Designing a minibinder for an Aeromicrobium GAF domain-containing protein

The chemical problem at this site is to cover a largely helical surface on which greasy side chains lie among charged ones. Burying nonpolar groups is generally favorable, while taking a charge away from water is costly unless it finds a partner. The target is a GAF domain-containing protein from Aeromicrobium, and the binder is a 75-residue helical miniprotein. All structures and binding effects here are computed rather than measured.

Target sequence: MRGDEGLSRSVSAVRQLFDAAACSCALANPDGSSLSFAAAEGIGAGAIIGVEVPVDRGLVGWAAMSGQPVGVSDVRADPRFARDIAERTGYVPTTILAAPFFDSAWDVLGVIEVLDPGVTAPGNWALDVLGTLAAMFPPLLATNVVTPADLRLAQLGRRVSELVQAHHE

Starting binder: MRFFSRLRRRANSSNSRRDRRFLRIIIRRLARLVGSDDEARRQVERRADRAETPEGLVELMIILFEELNFQFLFA

Here is the predicted structure of the unmutated complex.
């Protein structure tokens, strides 16, 4: 499986799903002290690839360290926001959603970040959707290998085809 | 842990018209991303419009997530 193609497709799908100004994916570096942006689409995307963020900086760092999704509706009022990193891309968002994803050992593998989503969500629905997407894409986001769990997911995809067929019942 | 437990838990505690509207938006966008033919996509959208509960919408959304993931693994 082609990991960098999977990351780019996943980032693009998430951006489209949320109608977002931008979406990016940062991968944890081996020393565990920082993440590096590996895929991005939207405003500022060309400038953020390769940027390194310490795990104690930004909402990306917070999501990685806490292991939990996080959403902020006005990042200028949030002390976790890494304004200097946003300014380097030429785009300072208002809203950020971020969600971590994990390897099979439950260590943080990376974080998906969404800037200025275009959908309004009551409560934490948007964050739960993003967290679910992050959790279900690890084989596409960071690995080059299809696992037995991934094959089970592929078999469950047949149920979508059956759903479409069942509409003709 | 299953990918979808967070969504199911939220569906159990949430039943507003605004919640259902958001879920329908996500389902329509997922249907476009999955790339089903136009008739299949319209049938998914009709099922989303007829669903009366967040639980029903979440189950439809989960099926679409599974198909999208399958396409990324095997496309």
């Amino acid at each position: 499986m082609r990991g960098d193609e999977g990351l780019s497709r996943s980032v693009s799908a998430v951006r489209q799903l949320f109608d977002a100004a931008a979406c990016s994916c940062a991968l944890a570096n081996p020393d565990g002290s920082s993440l590096s942006f590996a895929a991005a689409e939207g405003i500022g995307a060309g400038a953020i690839i390769g940027v390194e963020v310490p795990v104690d900086r930004g909402l990306v760092g917070w999501a990685a360290m806490s292991g939990q999704p996080v959403g902020v509706s006005d990042v200028r009022a949030d002390p976790r926001f890494a304004r200097d990193i946003a300014e380097r891309t030429g785009y300072v968002p208002t809203t950020i959603l971020a969600a971590p994803f994990f390897d099979s050992a439950w260590d943080v593998l990376g974080v998906i970040e969404v800037l200025d989503p275009g959908v309004t969500a009551p409560g934490n629905w948007a964050l739960d959707v993003l967290g679910t997407l992050a959790a279900m894409f690890p084989p596409l986001l960071a690995t080059n290998v299809v696992t037995p769990a991934d094959l089970r997911l592929a078999q469950l995809g047949r149920r979508v085809s059956e759903l479409v067929q069942a509409h003709h019942e | 842990m299953r990918f979808f437990s967070r969504l199911r838990r939220r569906a159990n505690s949430s039943n507003s018209r605004r919640d259902r509207r958001f879920l329908r938006i996500i389902i329509r966008r997922l249907a476009r991303l999955v790339g089903s033919d136009d008739e299949a996509r319209r049938q998914v959208e009709r099922r989303a419009d007829r669903a009366e509960t967040p639980e029903g919408l979440v189950e439809l959304m989960i099926i679409l997530f599974e198909e999208l993931n399958f396409q990324f693994l095997f496309a």

Every substitution is in the binder. Each trial is made on, and compared with, the best design so far, called the working design.

Trial 1. Q: Suppose someone swaps in A40T+E59D. Would that be a predicted upgrade for binding? A: No, more of a wash. Neither position 40, in the binder's third helix, nor position 59, in its fourth, touches the target steadily before or after. Binder Ile26 loses its contact with target Leu17 at no evident cost. The starting binder remains the working design.

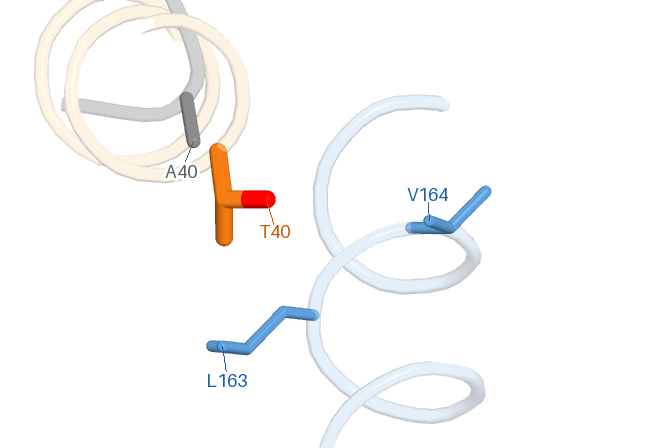
A40T near target Leu163 and Val164, with the old side chain gray, the new one orange and target residues blue. Dashes in these pictures mark polar contacts in a single prediction; only those that persist from model to model count as bonds in the text.

Trial 2. Q: If R47E were adopted, would it be worth keeping for binding? A: Not especially; predicted binding barely changes. In the third helix, Arg47 only grazes target Leu163, His167 and Glu169, whereas Glu47 rests against target Val164. The binder shifts and picks up contacts with target Arg159, Val160 and Leu163, but these bring no net benefit, and the charge reversal is set aside.

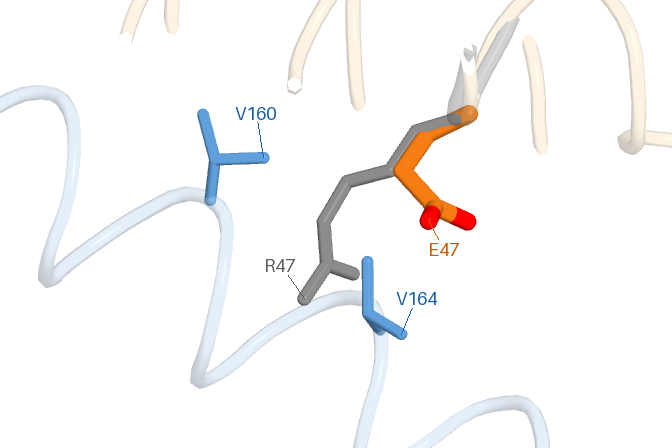
R47E beside target Val160 and Val164, with the old binder laid onto the new pose.

Trial 3. Q: Is predicted binding diminished in the E67R variant? A: No, it is undiminished. Glu67, in the fourth helix, lies against target Val160, while Arg67 finds no lasting partner. That contact seems to contribute little, and the working design stays as it is.

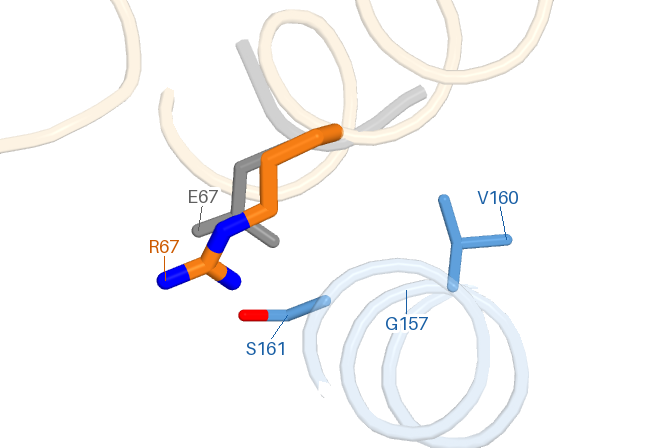
E67R with target Gly157, Val160 and Ser161.

Trial 4. Q: Does R2W+F72R improve predicted binding? A: No, it is roughly neutral. Arg2, in the first helix, has no steady contact, and Trp2 merely brushes target Trp106. Near the binder's other end, Phe72 packs against target Arg9, Ala13, Phe137 and Leu140, of which Arg72 keeps only Leu140. The contacts do not explain why this loss is tolerated. Neither substitution is kept.

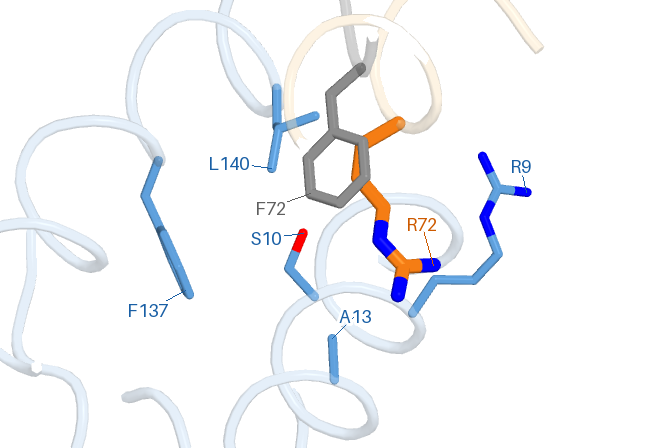
F72R with target Arg9, Ser10, Ala13, Phe137 and Leu140.

Trial 5. Q: Should I26A be considered a gain-of-binding variant? A: No, it is predicted to lose a great deal of binding. Ile26, in the second helix, packs against target Leu17, and with alanine there the binder has no reliable placement. Trimming the side chain to a methyl group probably leaves a nonpolar gap. Since the Leu17 contact lapses harmlessly in trial 1, isoleucine may also support the binder's own fold. Ile26 stays.

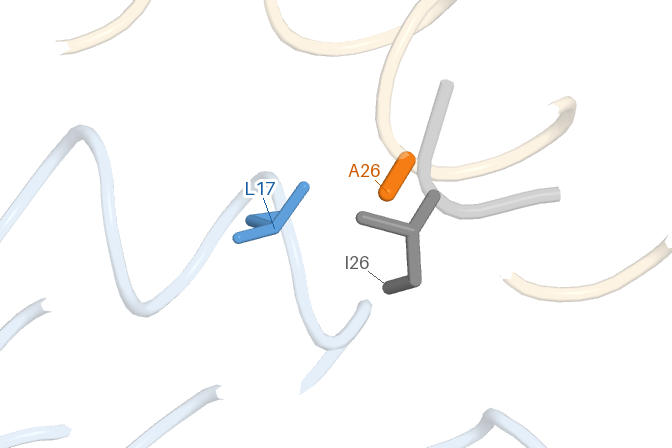
I26A with target Leu17.

Trial 6. Q: Is predicted binding gained or reduced with I25F+L64F? A: Reduced. In the second helix, Phe25 contacts target Val119 just as Ile25 does. In the fourth, Phe64 loses the faint touch that Leu64 makes with target Val160. Binder Arg29 gains a hydrogen bond to the backbone of target Gln16, yet the design fares worse. The rings add bulk without new partners, though either could be responsible. The pair is dropped.

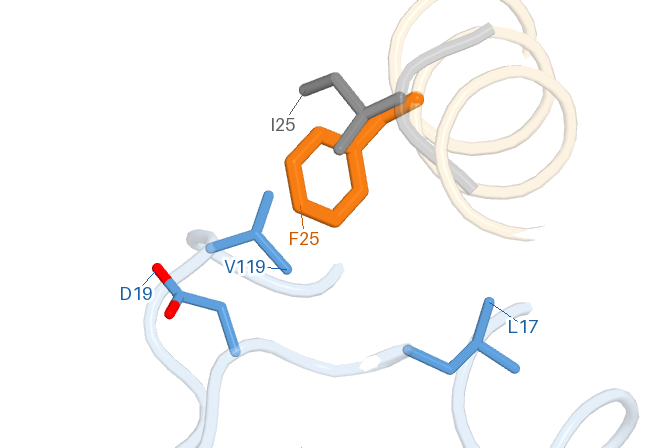
I25F with target Leu17, Asp19 and Val119.

Trial 7. Q: Suppose someone swaps in F65W. Would that be a predicted upgrade? A: Yes, an upgrade. Phe65, in the fourth helix, packs against target Thr132, Leu133 and Met136. Trp65 keeps the latter two, reaches target Leu17 and hydrogen-bonds to the backbone of target Leu133. The indole probably suits this spot because it offers both a broader nonpolar face and an NH donor, which phenylalanine lacks.

The pose also shifts, bringing binder Pro54 onto target Trp125, and binder Ile62 and Glu66 onto target Met136. Binder Arg29 gives up its salt bridge to target Asp19. The F65W variant becomes the working design.

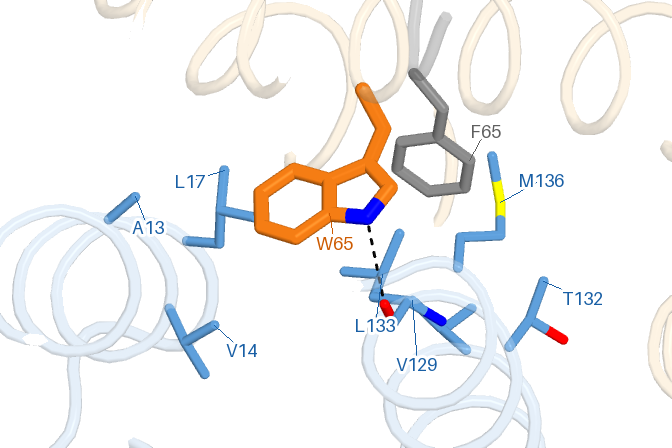
F65W among target Ala13, Val14, Leu17, Val129, Thr132, Leu133 and Met136.

Trial 8. Q: If R47E+F72L were adopted, would it be worth keeping? A: No, predicted binding declines. Position 47 now has no steady contact with either side chain. Phe72 covers target Arg9, Ser10, Ala13 and Leu141, but the smaller Leu72 reaches only the first two. As the binder shifts, its Leu73 leaves target Leu140, and new contacts with target Met136 and Val145 do not compensate. Losing the ring is a plausible cause, but it is not tested alone, and arginine is tolerated here in the earlier pose of trial 4. Both substitutions are discarded.

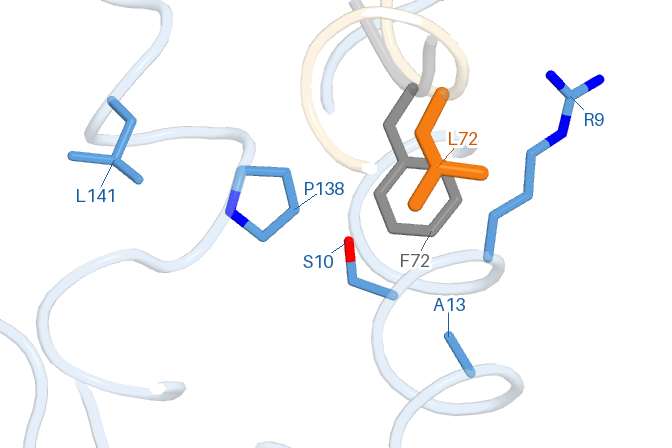
F72L with target Arg9, Ser10, Ala13, Pro138 and Leu141.

Trial 9. Q: Is predicted binding diminished with L33I+E59D? A: No, it holds about level. Ile33, in the second helix, preserves leucine's packing against target Ala13 and Leu17 and adds target Gln16. Position 59 again makes no steady contact. This patch appears to accept either nonpolar isomer, and the working design is unchanged.

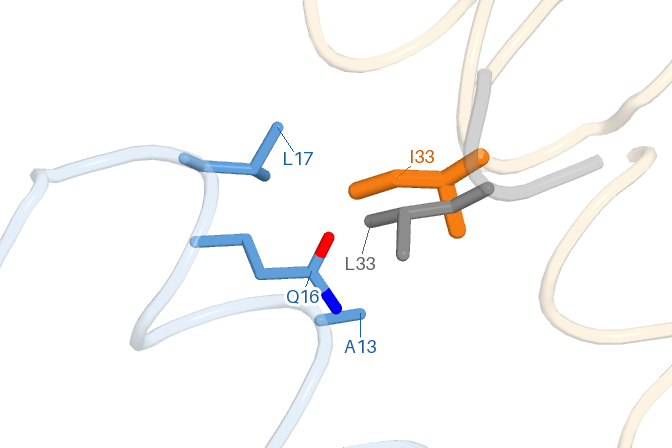
L33I with target Ala13, Gln16 and Leu17.

Trial 10. Q: Does R10L improve predicted binding? A: No, it makes it worse. Arg10, in the first helix, packs against target Asn124, Trp125 and Asp128 and forms a salt bridge with the aspartate. Leu10 keeps the first two contacts but cannot pair with a carboxylate. Packing also rearranges around target Met136, but the missing charge pair is the likeliest explanation. Arg10 is retained.

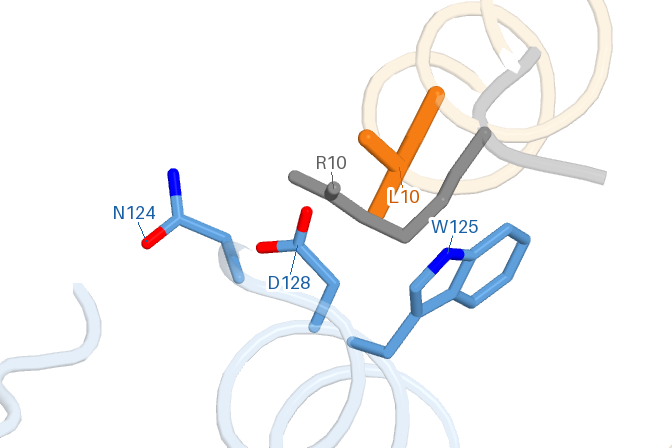
R10L with target Asn124, Trp125 and Asp128.

Trial 11. Q: Should F22V+F74W be considered a gain-of-binding variant? A: No, the predicted loss is large. Phe22, in the second helix, spreads across target Val119, Ala121, Trp125 and Ala126, whereas Val22 only skims the first two. At the end of the fourth helix, Trp74 loses the contact Phe74 makes with target Leu151. The pose moves, and binder Pro54 and Val58 also leave target Trp125. Uncovering that tryptophan probably matters, although the two substitutions cannot be separated. Neither is carried forward.

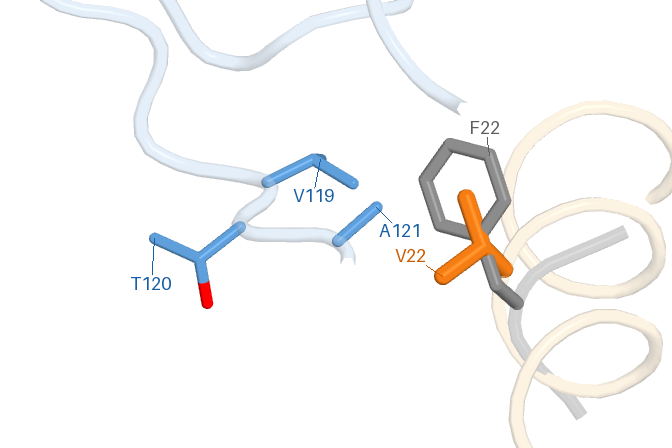
F22V with target Val119, Thr120 and Ala121, the old binder laid onto the new pose.

Trial 12. Q: Is predicted binding gained or reduced with L23Y+L30E? A: Greatly reduced. In the second helix, Leu23 packs against target Trp125 and Leu30 against target Leu17. The variant yields no trustworthy pose, so its contacts are unknown. Tyrosine may crowd the first site, or glutamate may bury an unpaired charge at the second. Both leucines stay.

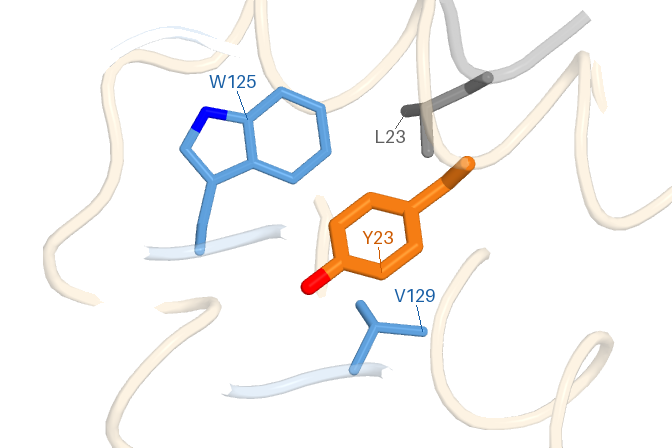
L23Y with target Trp125 and Val129.

Trial 13. Q: Suppose someone swaps in M61L+L73I. Would that be a predicted upgrade? A: No, about even. Both positions lie in the fourth helix. Leu61 meets target Val129 as methionine does, while Ile73 keeps target Leu140 and trades target Leu141 for Pro138. Similar size and greasiness seem to preserve the fit, and the working design stands.

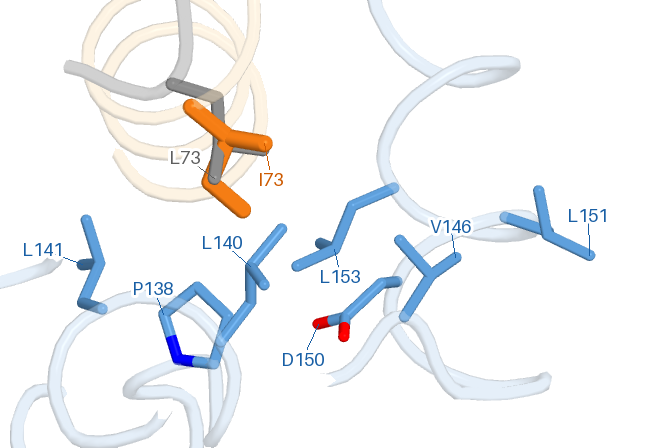
L73I with target Pro138, Leu140, Leu141, Val146, Asp150, Leu151 and Leu153.

Trial 14. Q: If F4Y+M61F were adopted, would it be worth keeping? A: No, predicted binding falls sharply. In the first helix, Phe4 touches target Thr132 and Met136, but Tyr4 holds only Thr132. Phe61 extends methionine's contact with target Val129 to Thr132 and Leu133, while binder Ile62, Asn69 and Phe72 each lose a contact. A rigid ring at 61 may wedge the surfaces apart where leucine fits, or the new hydroxyl at 4 may be poorly placed. More contact at one position need not help the whole interface. The pair is rejected.

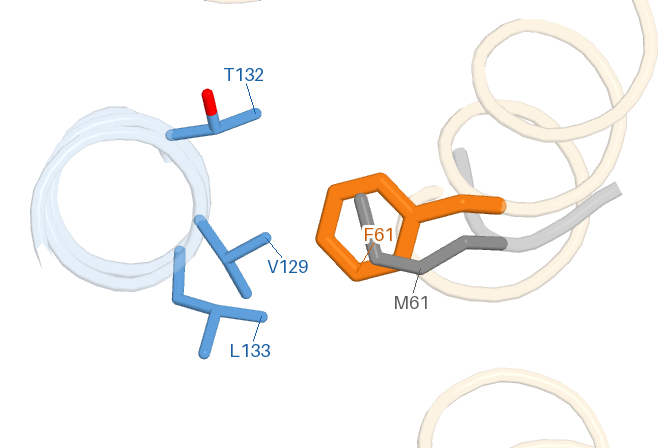
M61F with target Val129, Thr132 and Leu133.

Trial 15. Q: Is predicted binding diminished with M1N+D19A? A: No, it is enhanced. At the binder's N-terminus, Asn1 settles against target Trp106, which Met1 only grazes. In the second helix, Ala19 still packs against target Trp125 but lacks the hydrogen bond Asp19 makes to it. Elsewhere, binder Trp65 reaches target Phe137 and binder Asn69 bonds to the backbone of target Met136, while binder Phe4 and Phe72 each shed a contact. Alanine favors helices and removes a charge beside an aromatic ring, which may outweigh the lost bond, but neither substitution can be credited alone. Both join F65W in the working design.

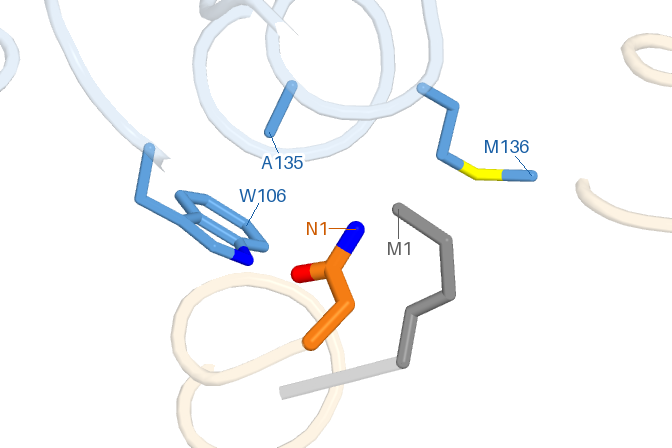
M1N with target Trp106, Ala135 and Met136.

Trial 16. Q: Does F70D improve predicted binding? A: No, it is roughly neutral. Phe70, in the fourth helix, lies against target Ala154, Gln155 and Arg158, while the short Asp70 scarcely reaches Arg158. Binder Asn69 also loses its hydrogen bond to target Met136. Neither the ring's packing nor that bond appears essential. The substitution is not kept.

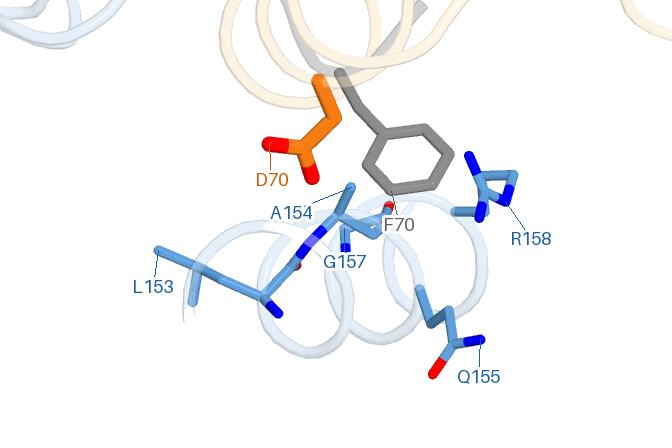
F70D with target Leu153, Ala154, Gln155, Gly157 and Arg158.

Trial 17. Q: Should A75N be considered a gain-of-binding variant? A: No, predicted binding is neutral. The binder's last residue only brushes target Arg9 as either alanine or asparagine, so the amide probably stays mostly in water. Ala75 remains.

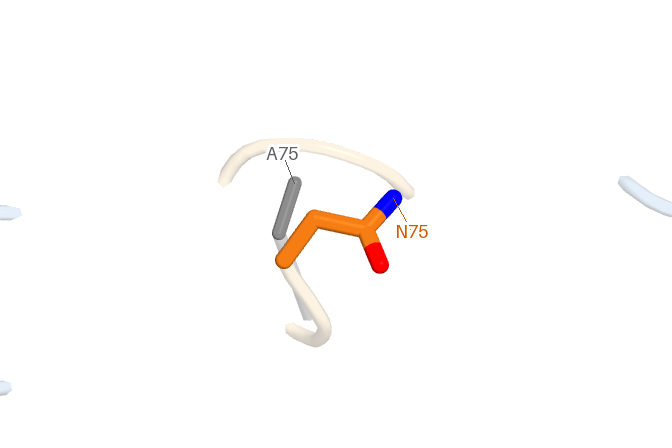
A75N, with no target residue close enough to be drawn.

Trial 18. Q: Is predicted binding gained or reduced with F70E+A75N? A: Neither; it is essentially unchanged. Glu70, longer than aspartate, forms a salt bridge with target Arg158 but gives up phenylalanine's packing against target Ala154 and Gln155. Asn75 again just brushes target Arg9. With phenylalanine, aspartate and glutamate all faring alike, position 70 seems permissive. The working design is retained.

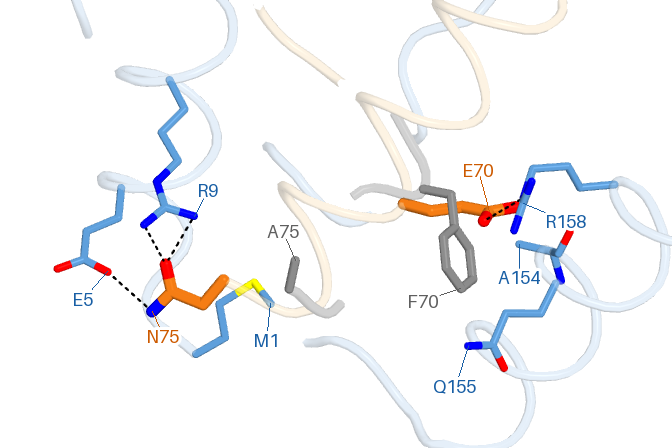
F70E+A75N with target Met1, Glu5, Arg9, Ala154, Gln155 and Arg158.

The best design overall is the one from trial 15, carrying M1N+D19A+F65W. Its interface is modelled with confidence, and its predicted binding is far better than that of the starting binder.

Final binder: NRFFSRLRRRANSSNSRRARRFLRIIIRRLARLVGSDDEARRQVERRADRAETPEGLVELMIILWEELNFQFLFA

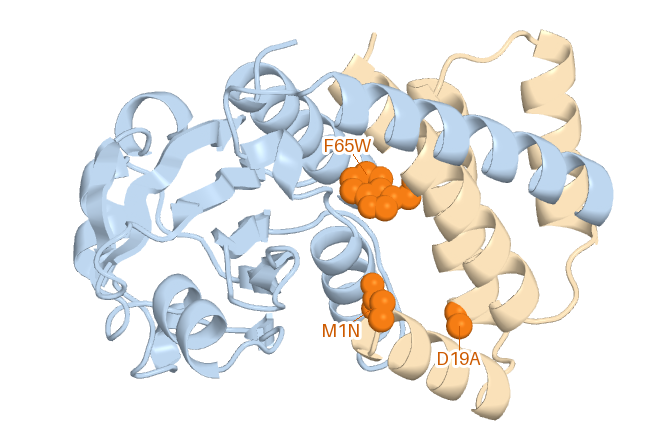
The whole final complex, with the target pale blue, the binder pale orange and the side chains that differ from the start as orange spheres.

What does this target want from a binder? The predictions favor a nonpolar core with well-placed polar partners. Single substitutions give the clearest evidence: tryptophan at binder position 65 to pack among target Leu17, Leu133 and Met136 and donate a backbone hydrogen bond, a substantial nonpolar side chain such as isoleucine at 26, and arginine at 10 to pair with target Asp128.

Paired substitutions suggest, less firmly, keeping binder Phe22 and Leu23 against target Trp125, Leu30 against target Leu17, and methionine or leucine at 61 against target Val129. Binder Asn1 and Ala19 are favored together, and Phe72 is the safer choice in the final pose. Binder positions 33 and 73 accept leucine or isoleucine, while the changes tried at 40, 59, 67, 70 and 75 make little difference.

The predictions discourage shrinking the core side chains or removing the charge at binder position 10. They also caution against putting an acid beside target Leu17 or adding aromatic bulk indiscriminately: the enlargement that helps on its own brings both new packing and a hydrogen bond.